# Mutating a Minibinder for a Chlorella Thioredoxin Domain

A tryptophan marks one end of the binding site on our target, a thioredoxin domain-containing protein from Chlorella. From its broad ring, the site runs across polar loops to a phenylalanine and several prolines. The binder is a helical miniprotein of 93 residues. All structures and binding effects here are computed predictions, not measurements.

Target sequence: MQAPQLVTPTPLADAAALADALQRDRLQVVELYADWAGPTQALPTFWRKVAMEHGGQLPLDLSTACYEKCHDAPALAGHSSTSQPKFLLFKGGKQVACVEGVDPPGLLAAVNKQLAAASGAAAAHRSSDSEEE

Starting binder: GIIEALERLGKAAKENGNEKLRVQVAKLLELAYNYKKGRVESAIESGREYLEDVADSEESEFARRYLDLAESLGDSSPEEVLEELLDMALRLQ

The binder's first helix lies against target Trp36, its second reaches the target's Ser83 and Val102, and its third covers the target's Thr45, Phe46 and Pro104. Each round mutates the working design, the best binder so far, and is judged against it.

## Round 1: K37P, S42F and E52L

Do K37P, S42F and E52L disrupt association with the target? Yes, predicted association suffers badly, so the starting design stays.

Binder Lys37 and Glu52 lose their salt bridges to target Glu100 and Arg48. Binder Phe42 trades serine's hydrogen bond with target Asp103 for contact with Phe46 and Pro104, and the binder shifts. Proline may also strain the second helix, but the blame cannot be divided.

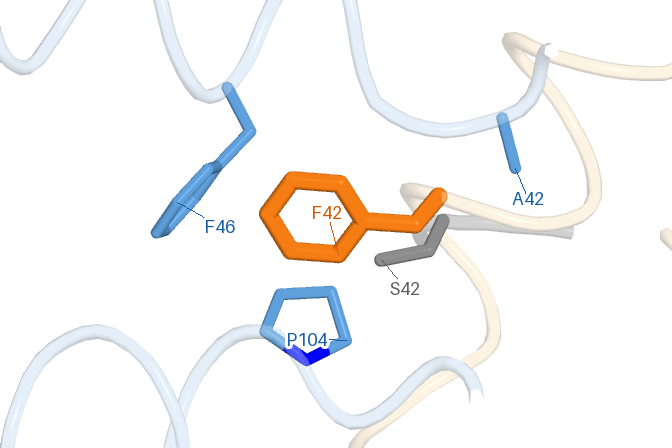
S42F near target Phe46 and Pro104, with the old binder overlaid on the new pose, the old side chain gray, the new one orange and target residues blue. These views use one predicted model apiece and draw its polar contacts as dashes; the text follows the consensus of the predictions, so the two can differ.

## Round 2: K14R and E49L

Are K14R and E49L bad news for binding? No, the prediction is good news, and both join the working design.

Binder Arg14 keeps lysine's contacts with target Asp35 and Trp36 and fits more closely against Asp35. Binder Leu49 adds target Pro104 to its neighbours Thr45 and Phe46, while the salt bridge to target Lys49 passes to binder Glu52. Leucine plausibly suits this largely nonpolar patch, though neither mutation is tested alone.

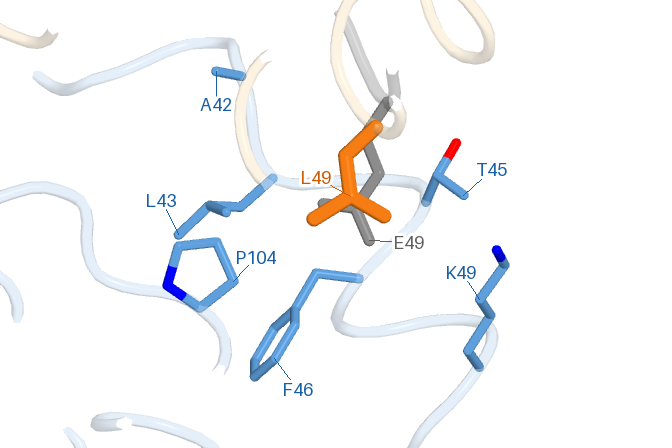
E49L among target Thr45, Phe46, Lys49 and Pro104.

## Round 3: E41D, D53E and L86A

After E41D, D53E and L86A, does binding go down? No, predicted binding stays about level, and none is kept.

Binder positions 41 and 86 have no lasting contact with the target before or after. Binder Glu53 preserves aspartate's hydrogen bonds to target Thr45, so the interface changes little.

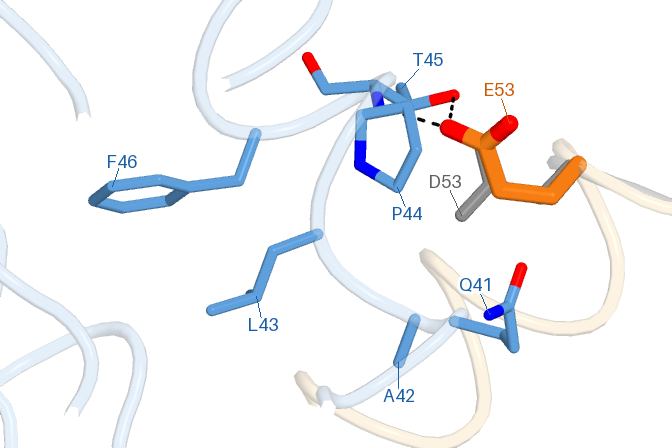
D53E beside target Pro44 and Thr45.

## Round 4: V23I

With V23I, would the complex be more or less stable? It is modelled as about equally stable, so valine stays.

On the binder's second helix, Val23 only grazes target Gln41. The larger isoleucine rests against it, apparently adding too little to matter alone.

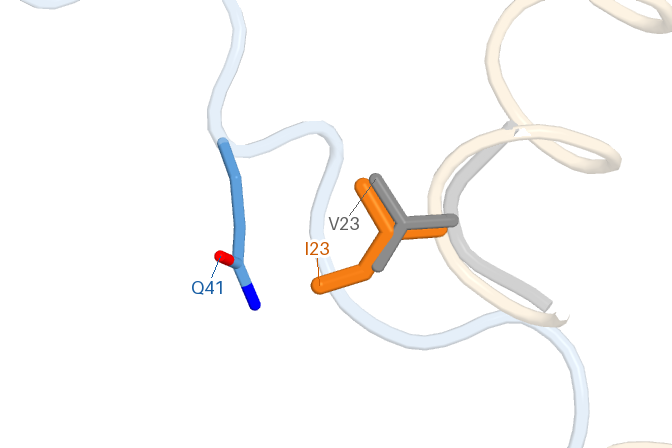
V23I next to target Gln41.

## Round 5: K37R

Any binding penalty from K37R? None is predicted, and no real bonus either, so lysine remains.

Binder Arg37 maintains the salt bridge to target Glu100 and adds a hydrogen bond to target Gln84. Either positive side chain seems to serve, and an extra hydrogen bond need not bring a gain.

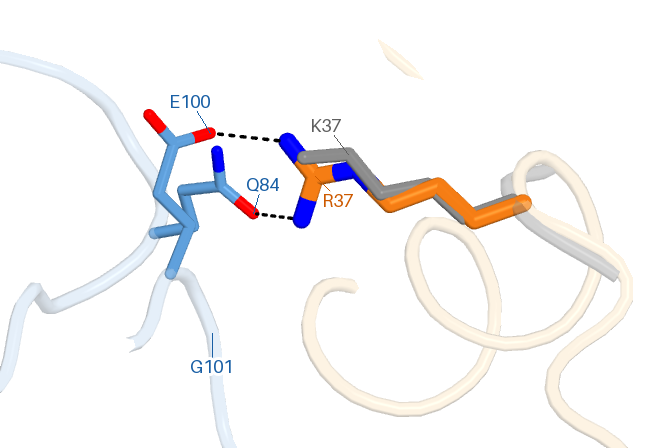
K37R with target Gln84 and Glu100.

## Round 6: E45F and L49H

Are E45F and L49H a help, a hindrance or neither? They are a predicted hindrance, and both are dropped.

Binder Phe45 touches target Pro104 and Pro105, just as glutamate does. Binder His49 keeps target Thr45 and Phe46 but loses Pro104, and binder Lys37 loses its salt bridge. The more polar histidine may fit this patch less well than leucine, although E45F could share the cost.

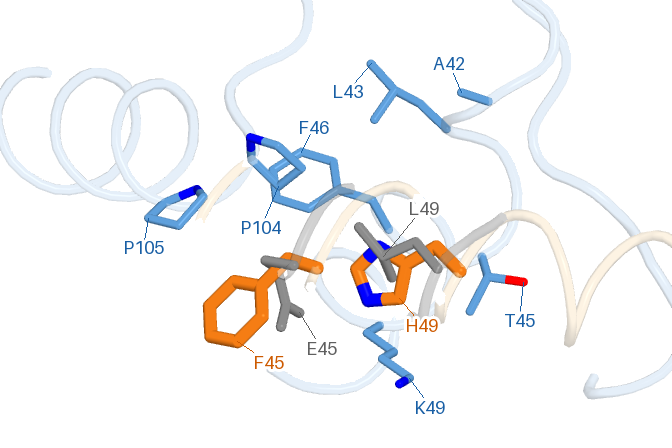
L49H and E45F near target Thr45, Phe46, Pro104 and Pro105.

## Round 7: R14Y

Does R14Y disrupt association? No, computed association improves, and Tyr14 enters the working design.

On the binder's first helix, tyrosine gives up arginine's salt bridge and backbone hydrogen bond to target Asp35. It bonds to that residue's side chain instead and still leans on target Trp36. Charge appears dispensable here, and an aromatic ring with a hydroxyl may better suit a tryptophan beside an aspartate.

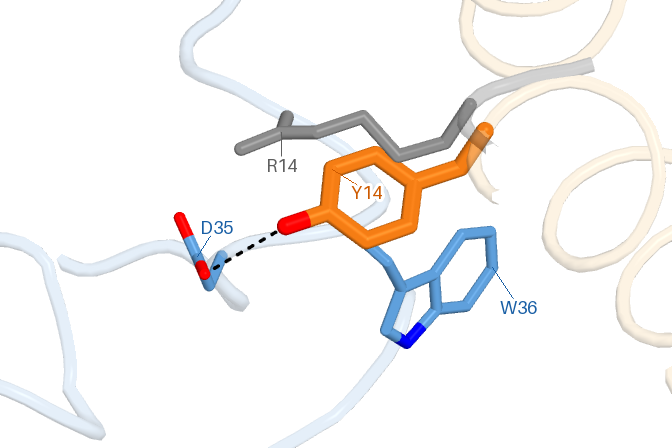
R14Y beside target Asp35 and Trp36.

## Round 8: E7M and R39K

Do E7M and R39K spell bad news for binding? Yes, predicted binding weakens, and neither is adopted.

Binder Met7 still touches target Trp36 and Ser83 but lacks glutamate's hydrogen bond to the serine. In the binder's loop, Lys39 retains the salt bridge to target Asp103 but loses arginine's close fit there and its bond to the Glu100 backbone. Binder Lys37's salt bridge also goes. These polar losses may together explain the decline.

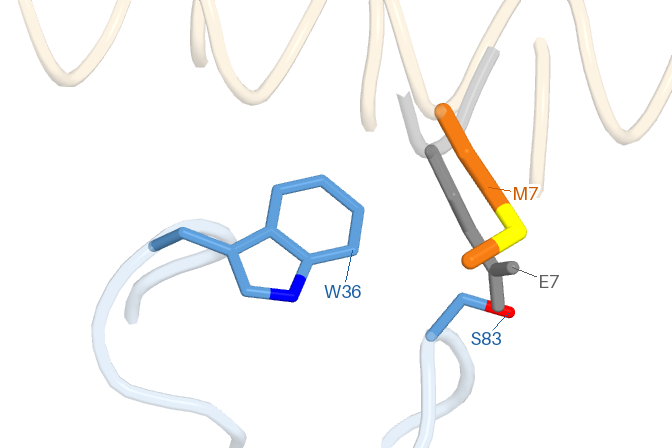
E7M near target Trp36 and Ser83.

## Round 9: D53E

Does binding fall after D53E alone? No, it is predicted to hold roughly steady, and the working design is unchanged.

Binder Glu53 keeps a hydrogen bond to the side chain of target Thr45 but loses the backbone bond and contact with target Ala42 and Pro44. The contacts don't explain why this costs so little.

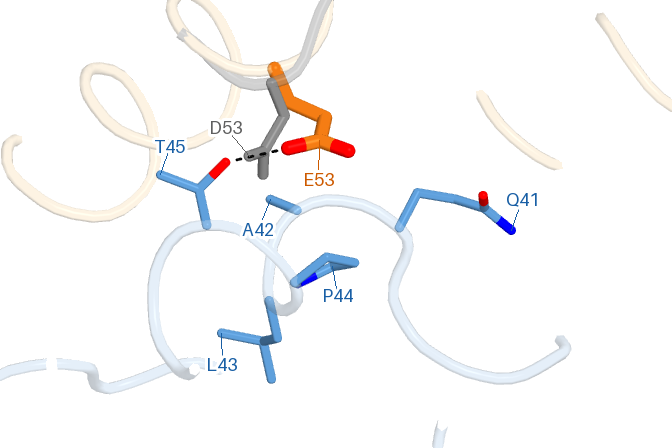
D53E alongside target Ala42, Pro44 and Thr45.

## Round 10: S42M, S46L and E52Y

Would S42M, S46L and E52Y make the complex more or less stable? It is modelled as far less stable, so all are discarded.

On the binder's third helix, Met42 leaves target Asp103 for Pro104, Leu46 loses serine's contact with that proline, and Tyr52 finds no regular partner. Binder Lys37 and Arg39 also let go of target Glu100. The added bulk may keep the helix from seating closely.

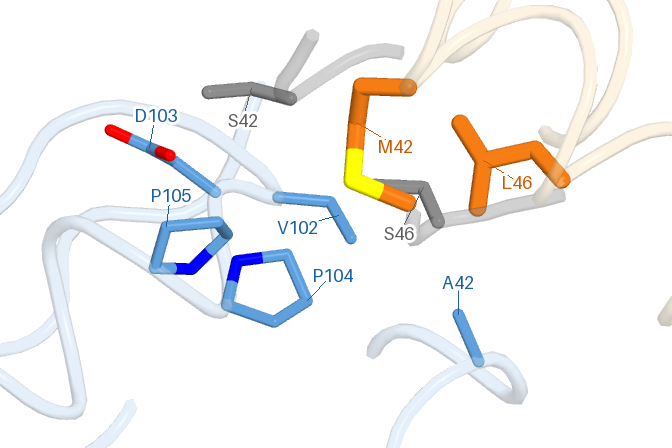
S42M and S46L near target Val102, Asp103 and Pro104.

## Round 11: E30L and S42N

Is there a binding penalty for E30L and S42N? Yes, a large one is predicted, and the pair is left behind.

Binder Leu30 keeps target Val102 and adds Pro85. Binder Asn42 still hydrogen-bonds to target Asp103 but no longer nestles against it. Serine's small size may matter, though these modest changes don't account for so large a drop.

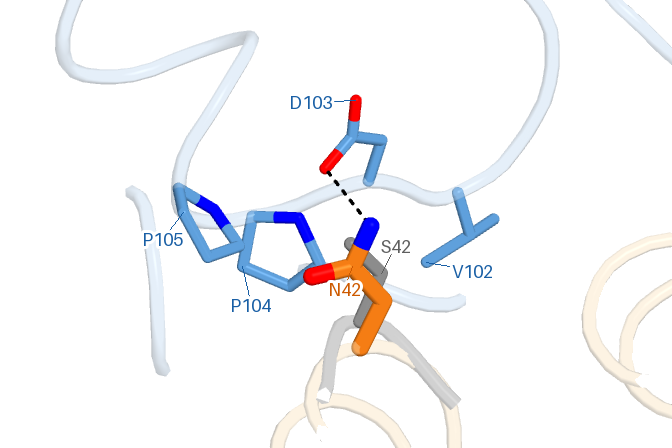
S42N beside target Asp103 and Pro104.

## Round 12: S42I and L49Y

What is the verdict on S42I and L49Y: help, hindrance or neither? They hinder predicted binding, and neither is carried forward.

Binder Ile42 touches target Asp103 but has no hydroxyl to bond with it. Binder Tyr49 keeps leucine's partners and also reaches target Lys49. The missing hydrogen bond is a likely cost, but tyrosine's bulk could contribute.

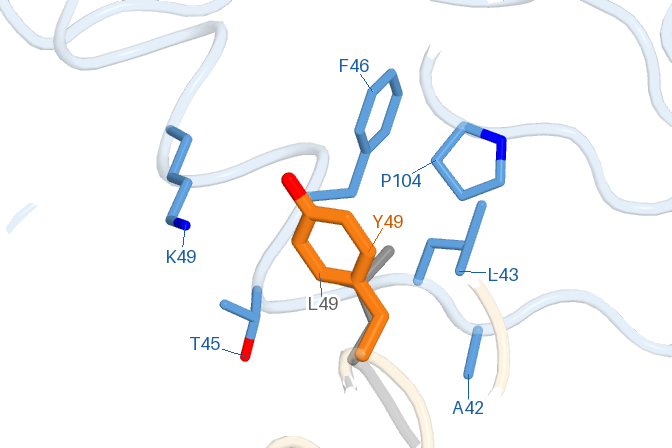
L49Y among target Thr45, Phe46, Lys49 and Pro104.

## Round 13: V23I and R39F

Do V23I and R39F disrupt association? Yes, severely in the prediction, so the working design stands.

Binder Phe39 loses all of arginine's hold on target Glu100 and Asp103, and binder Lys37's salt bridge disappears too. Binder Ile23 merely brushes target Gln41. Since V23I alone is neutral in round 4, the likelier cause is an uncharged ring facing an acidic surface.

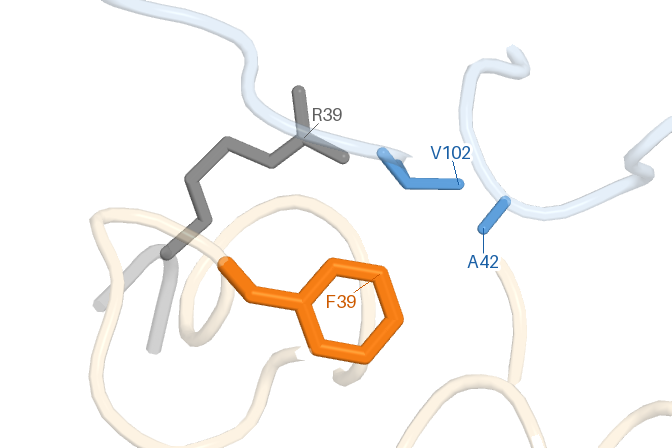
R39F with target Ala42 and Val102, the old binder overlaid on the new pose.

## Round 14: R22T, E30Q and D53E

Are R22T, E30Q and D53E bad news? Yes, computed binding is weaker, and the set is rejected.

Binder Arg22 lies against target Trp36 and bonds to the Ala37 backbone, whereas the shorter Thr22 only skims the tryptophan. Binder Gln30 adds contact with target Thr40, and binder Glu53 still bonds to target Thr45. Losing arginine's reach is a plausible cause, though E30Q cannot be cleared.

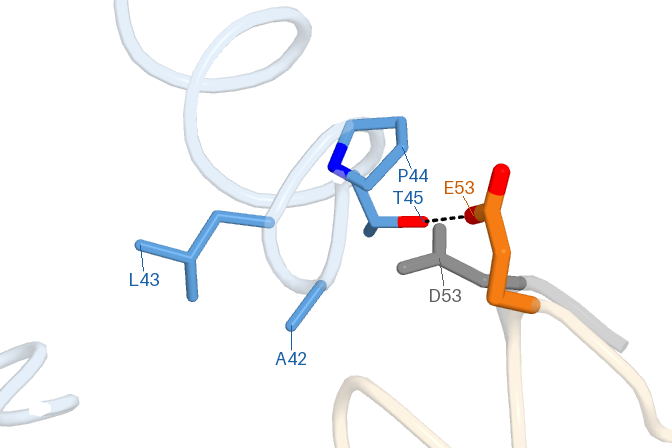
D53E near target Pro44 and Thr45.

## Round 15: V23I, K27L and D53E

After V23I, K27L and D53E, does binding go down? No, predicted binding goes up, and all three join the working design.

Binder Ile23 settles against target Gln41, as does binder Tyr50. Binder Glu53 forms a salt bridge with target Arg48, and binder Glu30 regains a hydrogen bond to target Thr40. Binder Leu27, like lysine, hardly reaches target Ala42. V23I and D53E are each neutral alone, so the gain may come from K27L or from the combination.

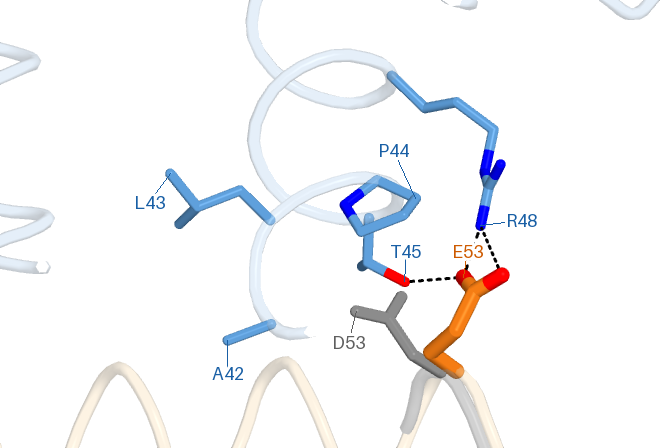
D53E with target Pro44, Thr45 and Arg48.

## Round 16: E7R, R22I and N34S

With E7R, R22I and N34S, would the complex be more or less stable? It is predicted to be far less stable, and none is kept.

The variant cannot be placed reliably on the target, so its contacts are unknown. In the working design, binder Glu7 and Arg22 both touch target Trp36 and hydrogen-bond nearby, while binder Asn34 bonds to the backbone of target Val102. Replacing them together may remove too many anchors.

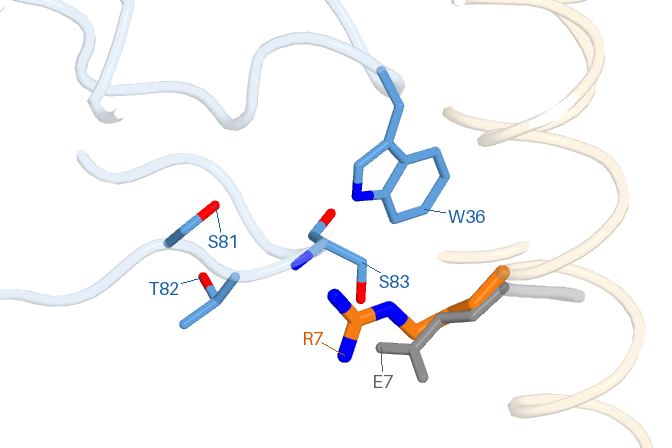
E7R near target Trp36 and Ser83, with the variant overlaid on the earlier design's pose.

## What the target wants

The best design carries K14Y, V23I, K27L, E49L and D53E relative to the start. Its predicted binding is far better, and its interface is modelled with confidence.

Final binder: GIIEALERLGKAAYENGNEKLRIQVALLLELAYNYKKGRVESAIESGRLYLEEVADSEESEFARRYLDLAESLGDSSPEEVLEELLDMALRLQ

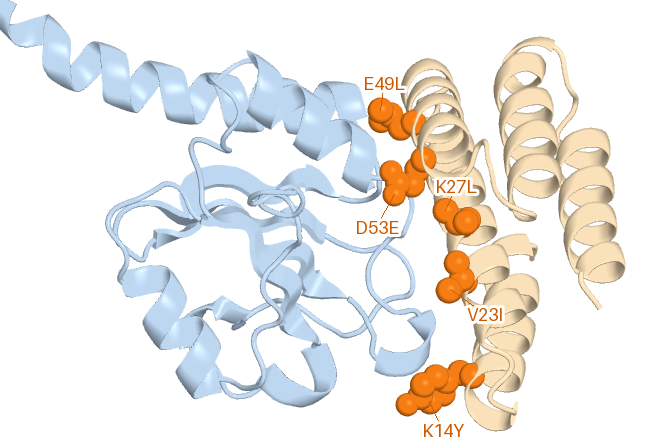
The final complex, with the target pale blue, the binder pale orange and side chains that differ from the start as orange spheres.

Around target Asp35 and Trp36, the predictions favor tyrosine at binder position 14, the only gain traced to a single mutation. They also favor keeping the binder's hydrogen-bonding Glu7, Arg22, Glu30 and Asn34, though that evidence comes from grouped mutations.

Facing target Glu100 and Asp103, they favor a binder with lysine or arginine at 37, arginine at 39 and a small serine at 42. Over target Phe46 and Pro104, leucine is the preferred residue at binder position 49. Near target Gln41 and Arg48, binder Ile23, Leu27 and Glu53 are favored as a set.

The predictions argue against crowding binder positions 42 and 46, or swapping polar anchors for greasy side chains. Every replacement of binder Ser42 or Arg39, always made alongside other mutations, comes with weaker predicted binding.